Changing a minibinder against the thioesterase YigI

The target is the medium/long-chain acyl-CoA thioesterase YigI.

Target sequence: MSDFPIDNPFLESLGVRLTQWRDGYAELLMPIDASKLNRQGVLQGGAIATLLDAAAGYAGIFAASGAPARHAFTLSLTTNYLDKGLGESVTAKGFLERAGRSIFFSRGEAWVDGKLLIASAQGTFKYSRTT

Starting binder sequence: GKESIIELLEKFVRDPGNESLLEELVEALDEAEEVLTDDDFMMYPSIVRDFIQVVNGNPLNGETYEDVAAQAEYLIEEIRAN

The two are predicted to dock like this:
Amino acid sequence: MSDFPIDNPFLESLGVRLTQWRDGYAELLMPIDASKLNRQGVLQGGAIATLLDAAAGYAGIFAASGAPARHAFTLSLTTNYLDKGLGESVTAKGFLERAGRSIFFSRGEAWVDGKLLIASAQGTFKYSRTT
Amino acid sequence: GKESIIELLEKFVRDPGNESLLEELVEALDEAEEVLTDDDFMMYPSIVRDFIQVVNGNPLNGETYEDVAAQAEYLIEEIRAN
């Protein structure tokens, strides 16, 4: 499987890959390395929130082949931290739940090593205007 | 205008288990953004989000339809107060 391009320097700096992307769904993979850990050796909540924000946002902006590319920015993101981020990688799954004409609602889940759900999020996003 | 947003929210408050209102609330997002103050509009998408969560059976903090309706009732009061 080929990754999709990420045109986002911040996500690239975290080693994030967009591994699945289809209508209403996105999946991101981020390695857990020392730069992302808190003083207790656990994945920083901020890194998890970043990944959930990206996954939830990508889920709402998928454009079918031949359709214009879409972009969005976050209006709000609420994260619940459910377990410790201990492992080698995090998979974030983004799900589009509802879309209006200009605002969409997505949720996200963050899974360590594909097995343990460590956080969930609910987000509200706005499609940005293209040129 | 503001009156149509209030009427829609009042429908939800009177029948908070009516999931069909969700589509109407989503469709009214653009009008709400246009006619509500910025402060009031910060609350409207949150109500829609929470309603989606309850409809999907996976509320973030165990919110019920009645909890979302209480948020809607508060927003109605804010809209009327400007």

All structures and binding changes here are computed predictions, not experimental observations.

1. Q: What do Asp30Glu in the starting binder's helix 2 and Phe41His in its helix 3 do? A: Predicted binding is weaker. Neither design has a reliable placement on the target, so contacts cannot explain why. The start remains the running best.

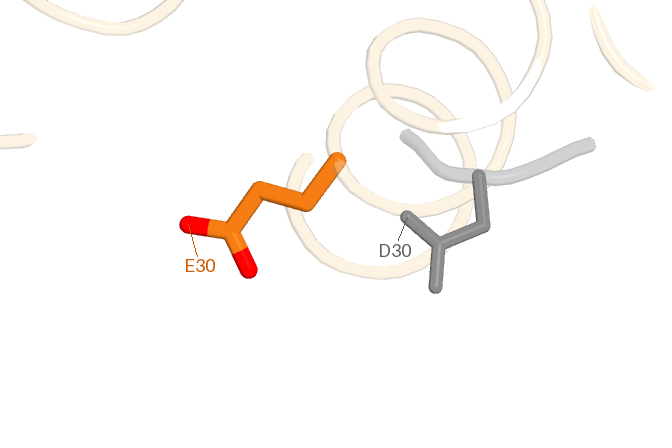
Binder change Asp30Glu, with no target residue near enough to draw; close-ups show old side chains in gray, new ones in orange and target residues in blue. Each close-up shows one of several predicted models, with close polar atoms joined by dashes; the text counts only contacts that most of the models share.

2. Q: What about Arg49Leu and Ile52Trp, both in the binder's helix 3? A: They are expected to reduce affinity and are dropped. Both side chains are hydrophobic, but the binder still finds no definite position, leaving no contacts to interpret.

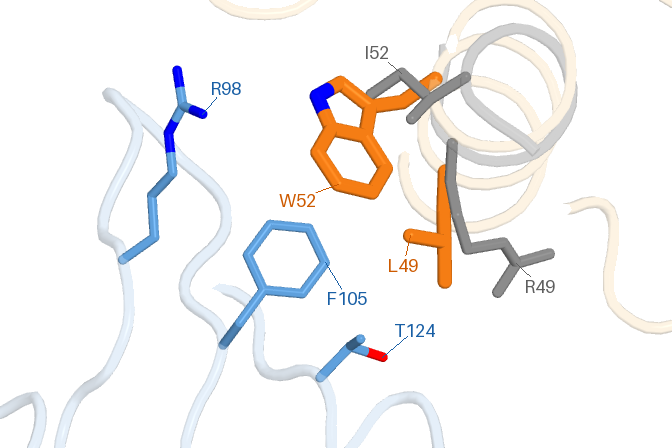
Arg49Leu and Ile52Trp with target Arg98, Phe105 and Thr124, the old binder superimposed on the new pose.

3. Q: How does the binder fare with Val26Ile in helix 2 and Arg49Gln in helix 3? A: Predicted binding is much stronger, and this design becomes the running best. A well-defined complex appears: Ile26 rests against target Arg98, while Gln49 lies on target Phe105 and hydrogen-bonds to the backbone of Gly123. A larger hydrophobic group may suit arginine's hydrocarbon stem, and a neutral amide the exposed strand, though neither change can be credited alone.

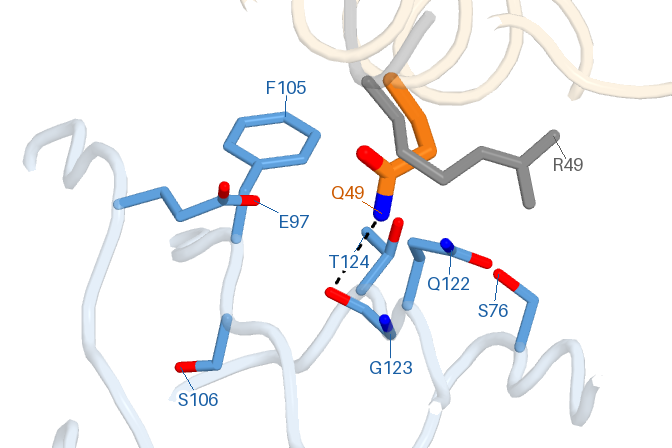
Arg49Gln with target Phe105, Gln122, Gly123 and Thr124.

4. Q: What follows from Asp30Gly in helix 2 and Gln49Glu in helix 3? A: They are expected to reduce affinity greatly, and the defined complex is lost. In the running best, Asp30 contacts target Arg101 and hydrogen-bonds to Ser102. Glycine removes that side chain and may loosen the helix, while glutamate lacks the hydrogen-bond donor that Gln49 can offer target Gly123.

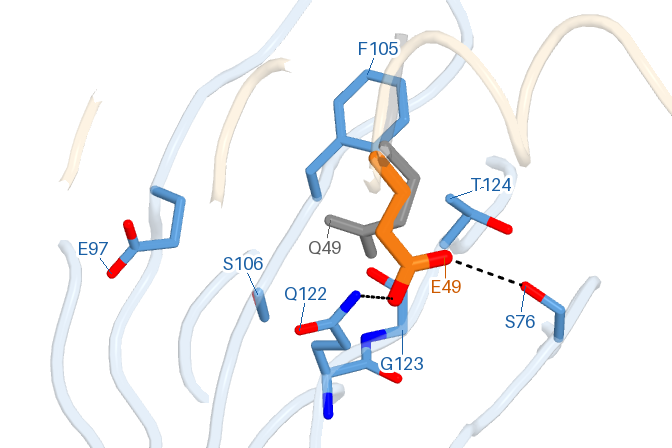
Gln49Glu with target Glu97, Phe105, Gln122 and Gly123.

5. Q: And Asp30Trp in helix 2 with Gln53Leu in helix 3? A: Predicted binding is far weaker, with no dependable pose. Tryptophan puts a bulky ring where Asp30 meets the target's polar Arg101 and Ser102. Binder Gln53 touches target Gln122 and hydrogen-bonds to Glu97, a bond leucine cannot make. Either lost polar interaction could matter.

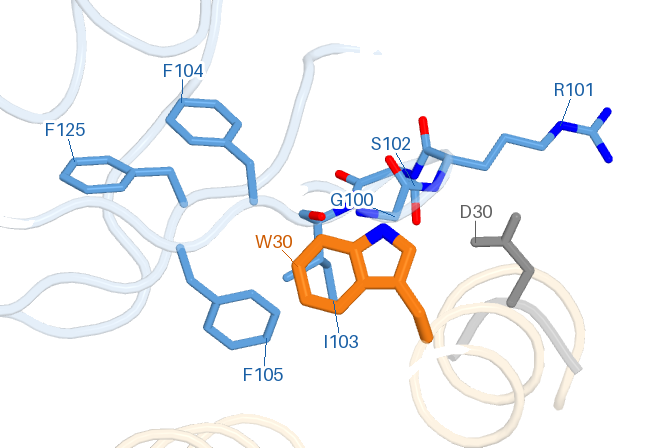
Asp30Trp with target Arg101, Ser102 and Ile103, the variant overlaid on the earlier pose.

6. Q: What happens with Leu22Phe, Leu29Gln and Asp30Asn, all in helix 2? A: A large drop in affinity is expected, and the binder's placement becomes uncertain. Leu22 only grazes target Arg98, but Leu29 sits against the target's hydrophobic Ile103 and Phe105, probably a poor setting for glutamine. Asn30 keeps aspartate's shape but gives up its negative charge beside target Arg101.

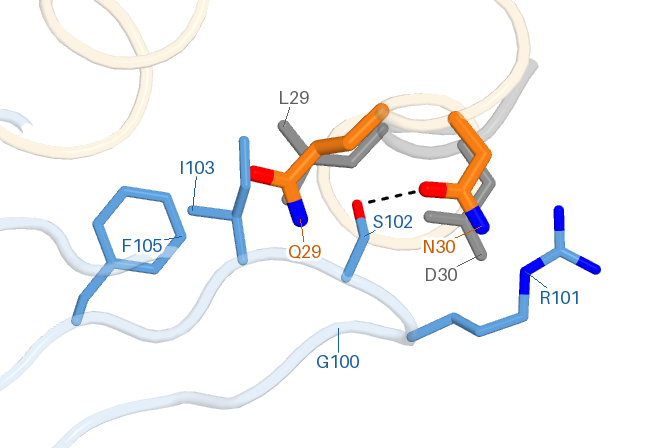
Leu29Gln and Asp30Asn with target Arg101, Ser102, Ile103 and Phe105.

7. Q: How do Glu23Met and Asp30Glu in helix 2 perform with Ile52Leu in helix 3? A: Predicted binding is much weaker, and no clear complex forms. Methionine cannot keep Glu23's salt bridge to target Arg98. Glu30 lengthens the acid beside target Arg101 and Ser102, and Leu52 reshapes a side chain that fits against target Glu97, Arg98 and Phe105. Even these conservative swaps may disturb the fit.

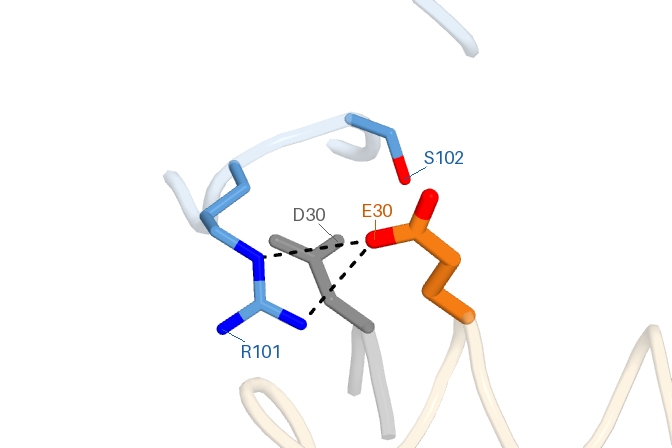
Asp30Glu with target Arg101 and Ser102.

8. Q: What is the effect of Leu8Gln in helix 1, Leu29Ala in helix 2 and Gln49Arg in helix 3? A: They are expected to reduce affinity. Position 8 has no lasting target contact either way. Arg49 trades the bond to target Gly123 for hydrogen bonds to Ser76 and Thr78, and packs more widely along the strands. Binder Ile26 and Pro45 also gain packing, on target Phe105 and Thr124 respectively. However, Ala29 leaves target Phe105 and scarcely reaches Ile103, a hydrophobic loss that may outweigh the gains.

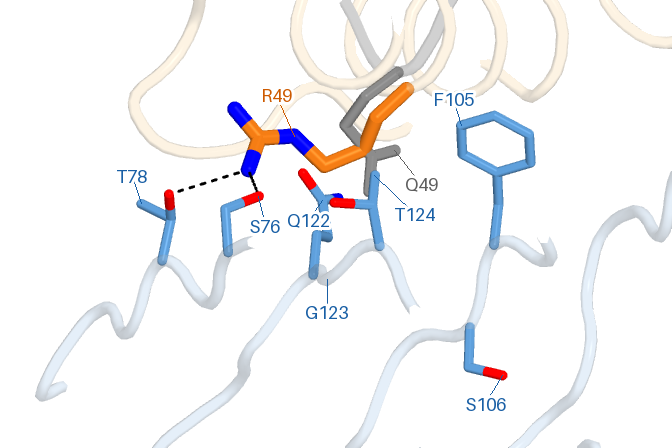
Gln49Arg with target Ser76, Thr78, Phe105 and Gln122.

9. Q: What comes of Ile26Thr in helix 2 and Leu60Ile in the loop after helix 3? A: Predicted binding is weaker. Thr26 still meets target Arg98, but is smaller and more polar. Leu60 lies against target Thr78 and Gln122, whereas Ile60 only brushes them, perhaps because it branches nearer the backbone. Elsewhere, binder Leu22 settles against target Arg98, Asp30 shifts its hydrogen bond from target Ser102 to the Arg101 backbone, and binder Glu33 bonds to Ser102 instead.

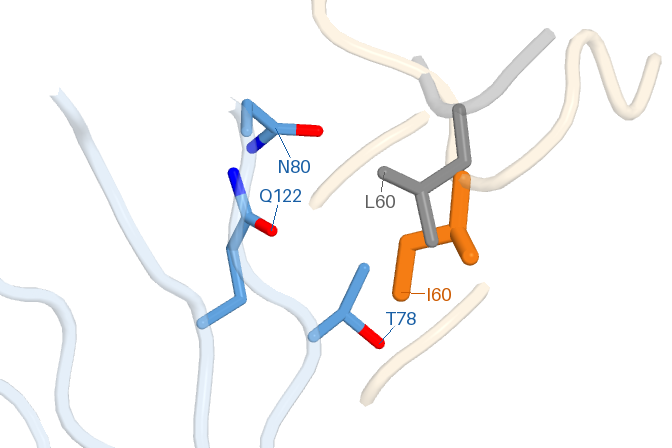
Leu60Ile with target Thr78, Asn80 and Gln122.

10. Q: Next, Glu33Lys in helix 2 and Phe41Leu in helix 3? A: The pair is expected to reduce affinity sharply, and leaves no trustworthy pose. Glu33 forms a salt bridge with target Lys126, so lysine would replace attraction with repulsion. Leu41 also offers less surface than the ring it replaces against target Ile103.

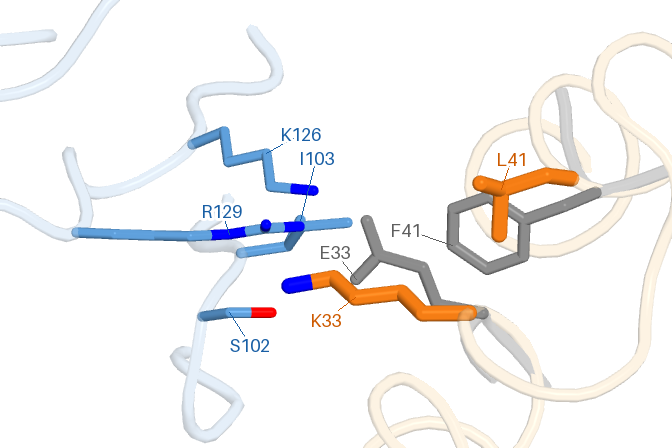
Glu33Lys and Phe41Leu with target Ile103 and Lys126, the variant overlaid on the earlier pose.

11. Q: What do Pro45Leu in helix 3 and Leu60Met in the following loop do? A: Predicted binding is far stronger, making this design the running best. Pro45 only skims target Ile103, Phe105 and Thr124, whereas Leu45 packs against Ile103 and Phe105. Met60 keeps the contacts with target Thr78 and Gln122 and extends to Asn80. Greater reach plausibly helps at both sites, and removing proline may steady the helix; their shares cannot be separated.

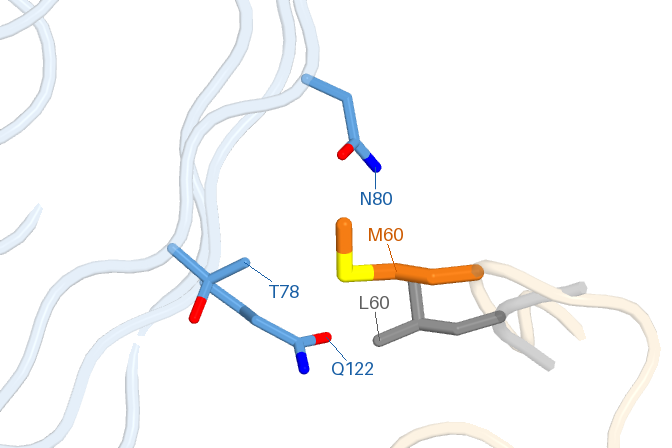
Leu60Met with target Thr78, Asn80 and Gln122, the old binder superimposed on the new pose.

12. Q: How about Glu23Tyr in helix 2 and Val55Ala in helix 3? A: Predicted binding is much weaker. In the running best, both original residues only graze target Arg98, and neither replacement keeps a steady target contact. Such small losses do not explain so large an effect, though removing a negative charge near that arginine may contribute.

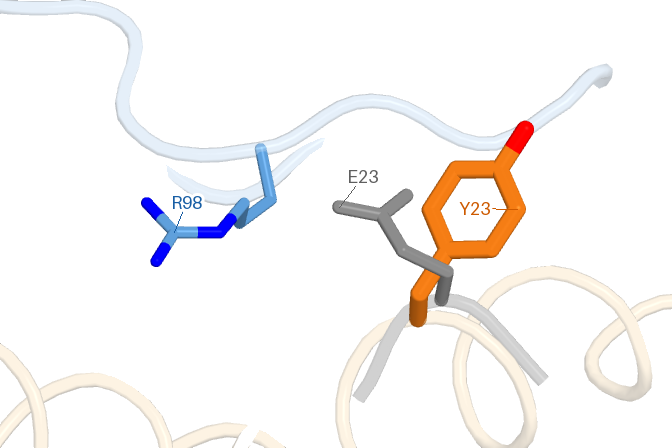
Glu23Tyr with target Arg98.

13. Q: What results from Ile52Asn and Gln53Leu, neighbors in helix 3? A: They are expected to reduce affinity greatly, and the pose becomes unreliable. Asn52 puts a polar group where isoleucine nestles against target Glu97, Arg98 and Phe105. Leu53, beside target Gln122, again forfeits the hydrogen bond to Glu97. Each position probably receives the chemistry better suited to its neighbor.

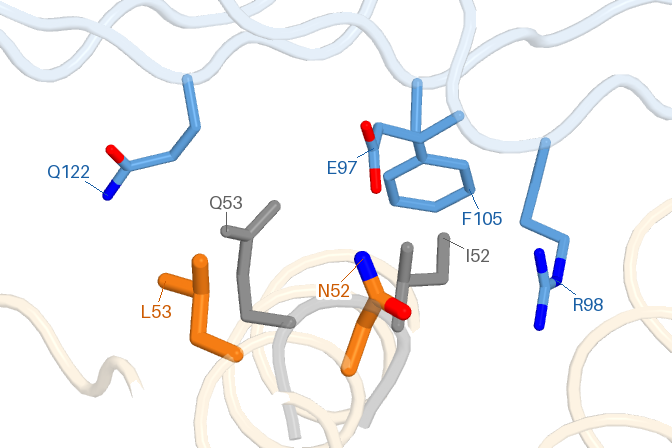
Ile52Asn and Gln53Leu with target Glu97, Arg98, Phe105 and Gln122.

14. Q: What if Leu29Lys in helix 2 is paired with Asn56Arg in helix 3? A: Predicted binding is far weaker, with no settled placement. Lys29 would bring a charge against the target's hydrophobic Ile103 and Phe105. Arg56 could in principle pair with target Glu97, but may be too long to reproduce Asn56's hydrogen bond to it.

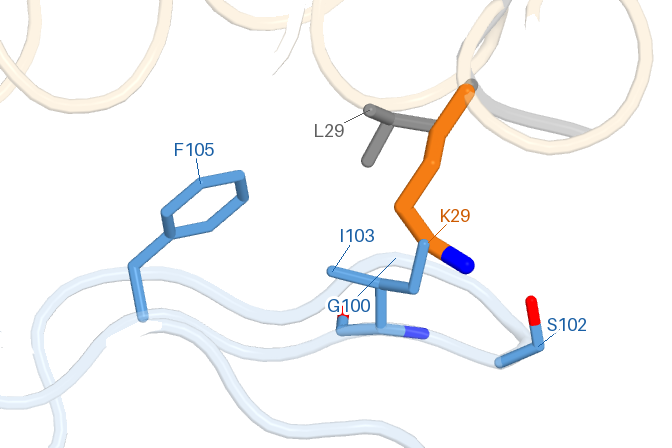
Leu29Lys with target Ile103 and Phe105, the variant overlaid on the earlier pose.

15. Q: What do Leu25Phe in helix 2, Val48Thr in helix 3 and Tyr65Pro in helix 4 bring? A: They are expected to enhance affinity, and all enter the running best. Positions 25 and 65 have no steady target contact before or after, and Thr48 lies on target Phe105 as the similarly shaped valine does. The new contacts are elsewhere: binder Ile26 reaches target Phe105, and Met60 adds target Thr79 and Ala121. The binder may seat itself differently, but which change is responsible is unclear.

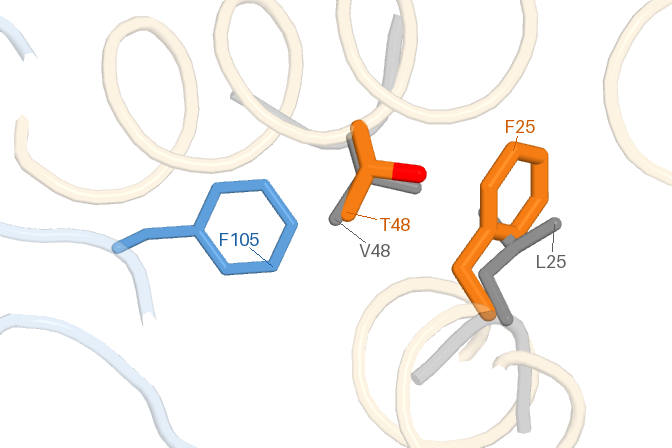
Val48Thr and Leu25Phe with target Phe105.

16. Q: How does the binder respond to Leu29Ile in helix 2 and Asn56Lys in helix 3? A: Predicted binding is weaker. Ile29 retains leucine's contacts with target Ile103 and Phe105, and binder Met42 gains one with target Leu75. Lys56, despite its complementary charge, merely rests against target Glu97 where asparagine makes a hydrogen bond. That lost bond is a plausible cause, although isoleucine's different shape may also count.

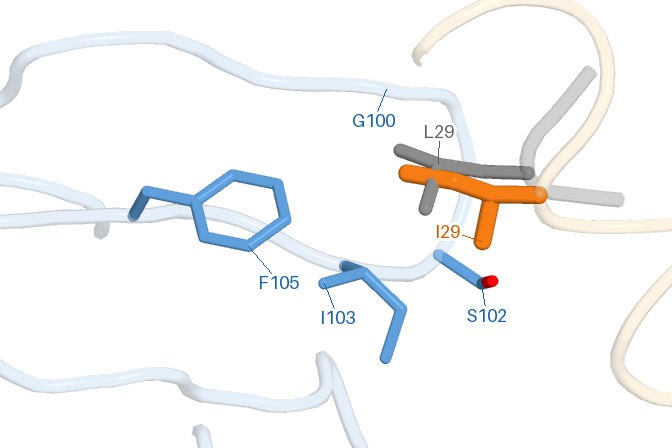
Leu29Ile with target Ile103 and Phe105.

17. Q: What about Ile26Gln and Glu33Asp, both in helix 2? A: A steep fall in affinity is expected, and the complex loses definition. Gln26 places a polar amide where isoleucine covers target Arg98 and Phe105. Asp33 keeps the negative charge but may be too short for the salt bridge to target Lys126.

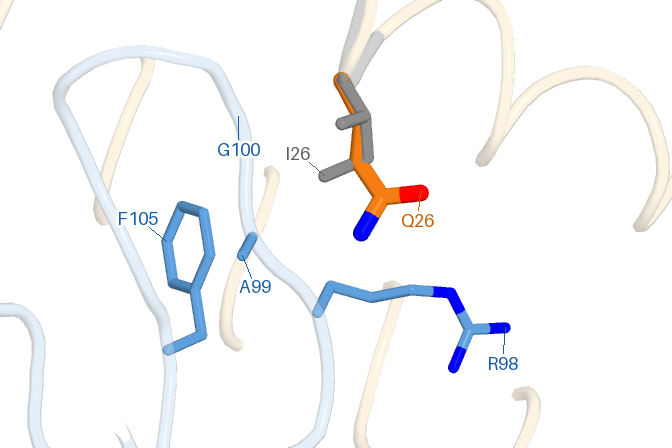
Ile26Gln with target Arg98 and Phe105, the variant overlaid on the earlier pose.

18. Q: What is the effect of Asn18Asp in a binder loop and Gln53Arg in helix 3? A: Predicted binding is weaker. Position 18 makes no lasting target contact in either form. Arg53 keeps glutamine's packing on target Gln122, adds a hydrogen bond to it and forms a salt bridge with target Glu97. Yet it also comes close to the target's positive Arg107, and binder Met60 loses target Ala121. Repulsion and lost packing may outweigh the new bonds.

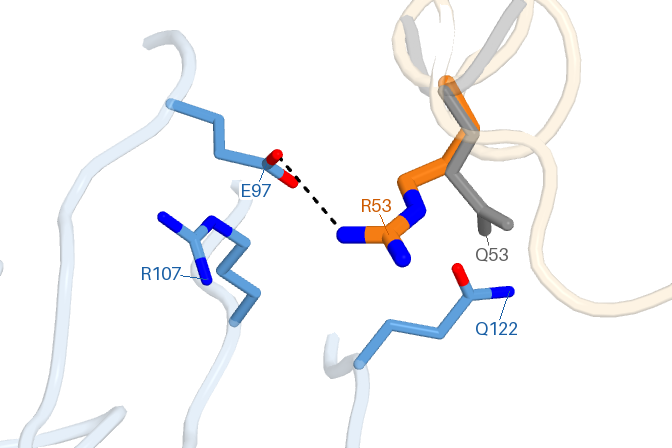
Gln53Arg with target Glu97, Arg107 and Gln122.

The best design overall is design 15, which carries Leu25Phe, Val26Ile, Pro45Leu, Val48Thr, Arg49Gln, Leu60Met and Tyr65Pro. It has a well-defined modelled interface, and its predicted binding is much stronger than that of the start.

Final binder sequence: GKESIIELLEKFVRDPGNESLLEEFIEALDEAEEVLTDDDFMMYLSITQDFIQVVNGNPMNGETPEDVAAQAEYLIEEIRAN

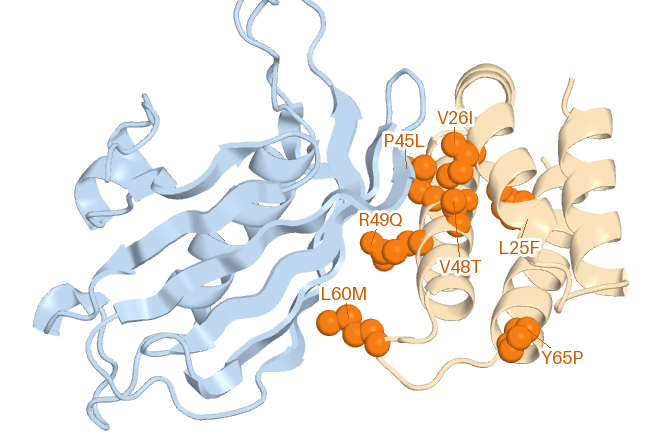
The whole final complex, with the target pale blue, the binder pale orange and side chains that differ from the start as orange spheres.

The predictions favor a largely hydrophobic cover, supplied by binder helices 2 and 3, over target Ile103, Phe105 and the stem of Arg98. Binder Ile26, Leu29, Phe41, Leu45 and Ile52 provide it, with Thr48 alongside. In the binder's loop, the long, flexible Met60 spans target Thr78, Thr79, Asn80, Ala121 and Gln122.

Around this core, they favor acids facing the target's positive residues: binder Glu23 with Arg98, Asp30 with Arg101 and Glu33 with Lys126. Neutral amides suit helix 3, where Gln49 hydrogen-bonds to target Thr124, Gln53 rests on target Gln122 and Asn56 hydrogen-bonds to target Glu97.

They disfavor polar or smaller side chains at binder positions 26, 29, 41 and 52, removing or resizing the acids, leucine at 53, and charged replacements for the amides, even where these add contacts. Since every design combines changes, each single-position preference remains an inference.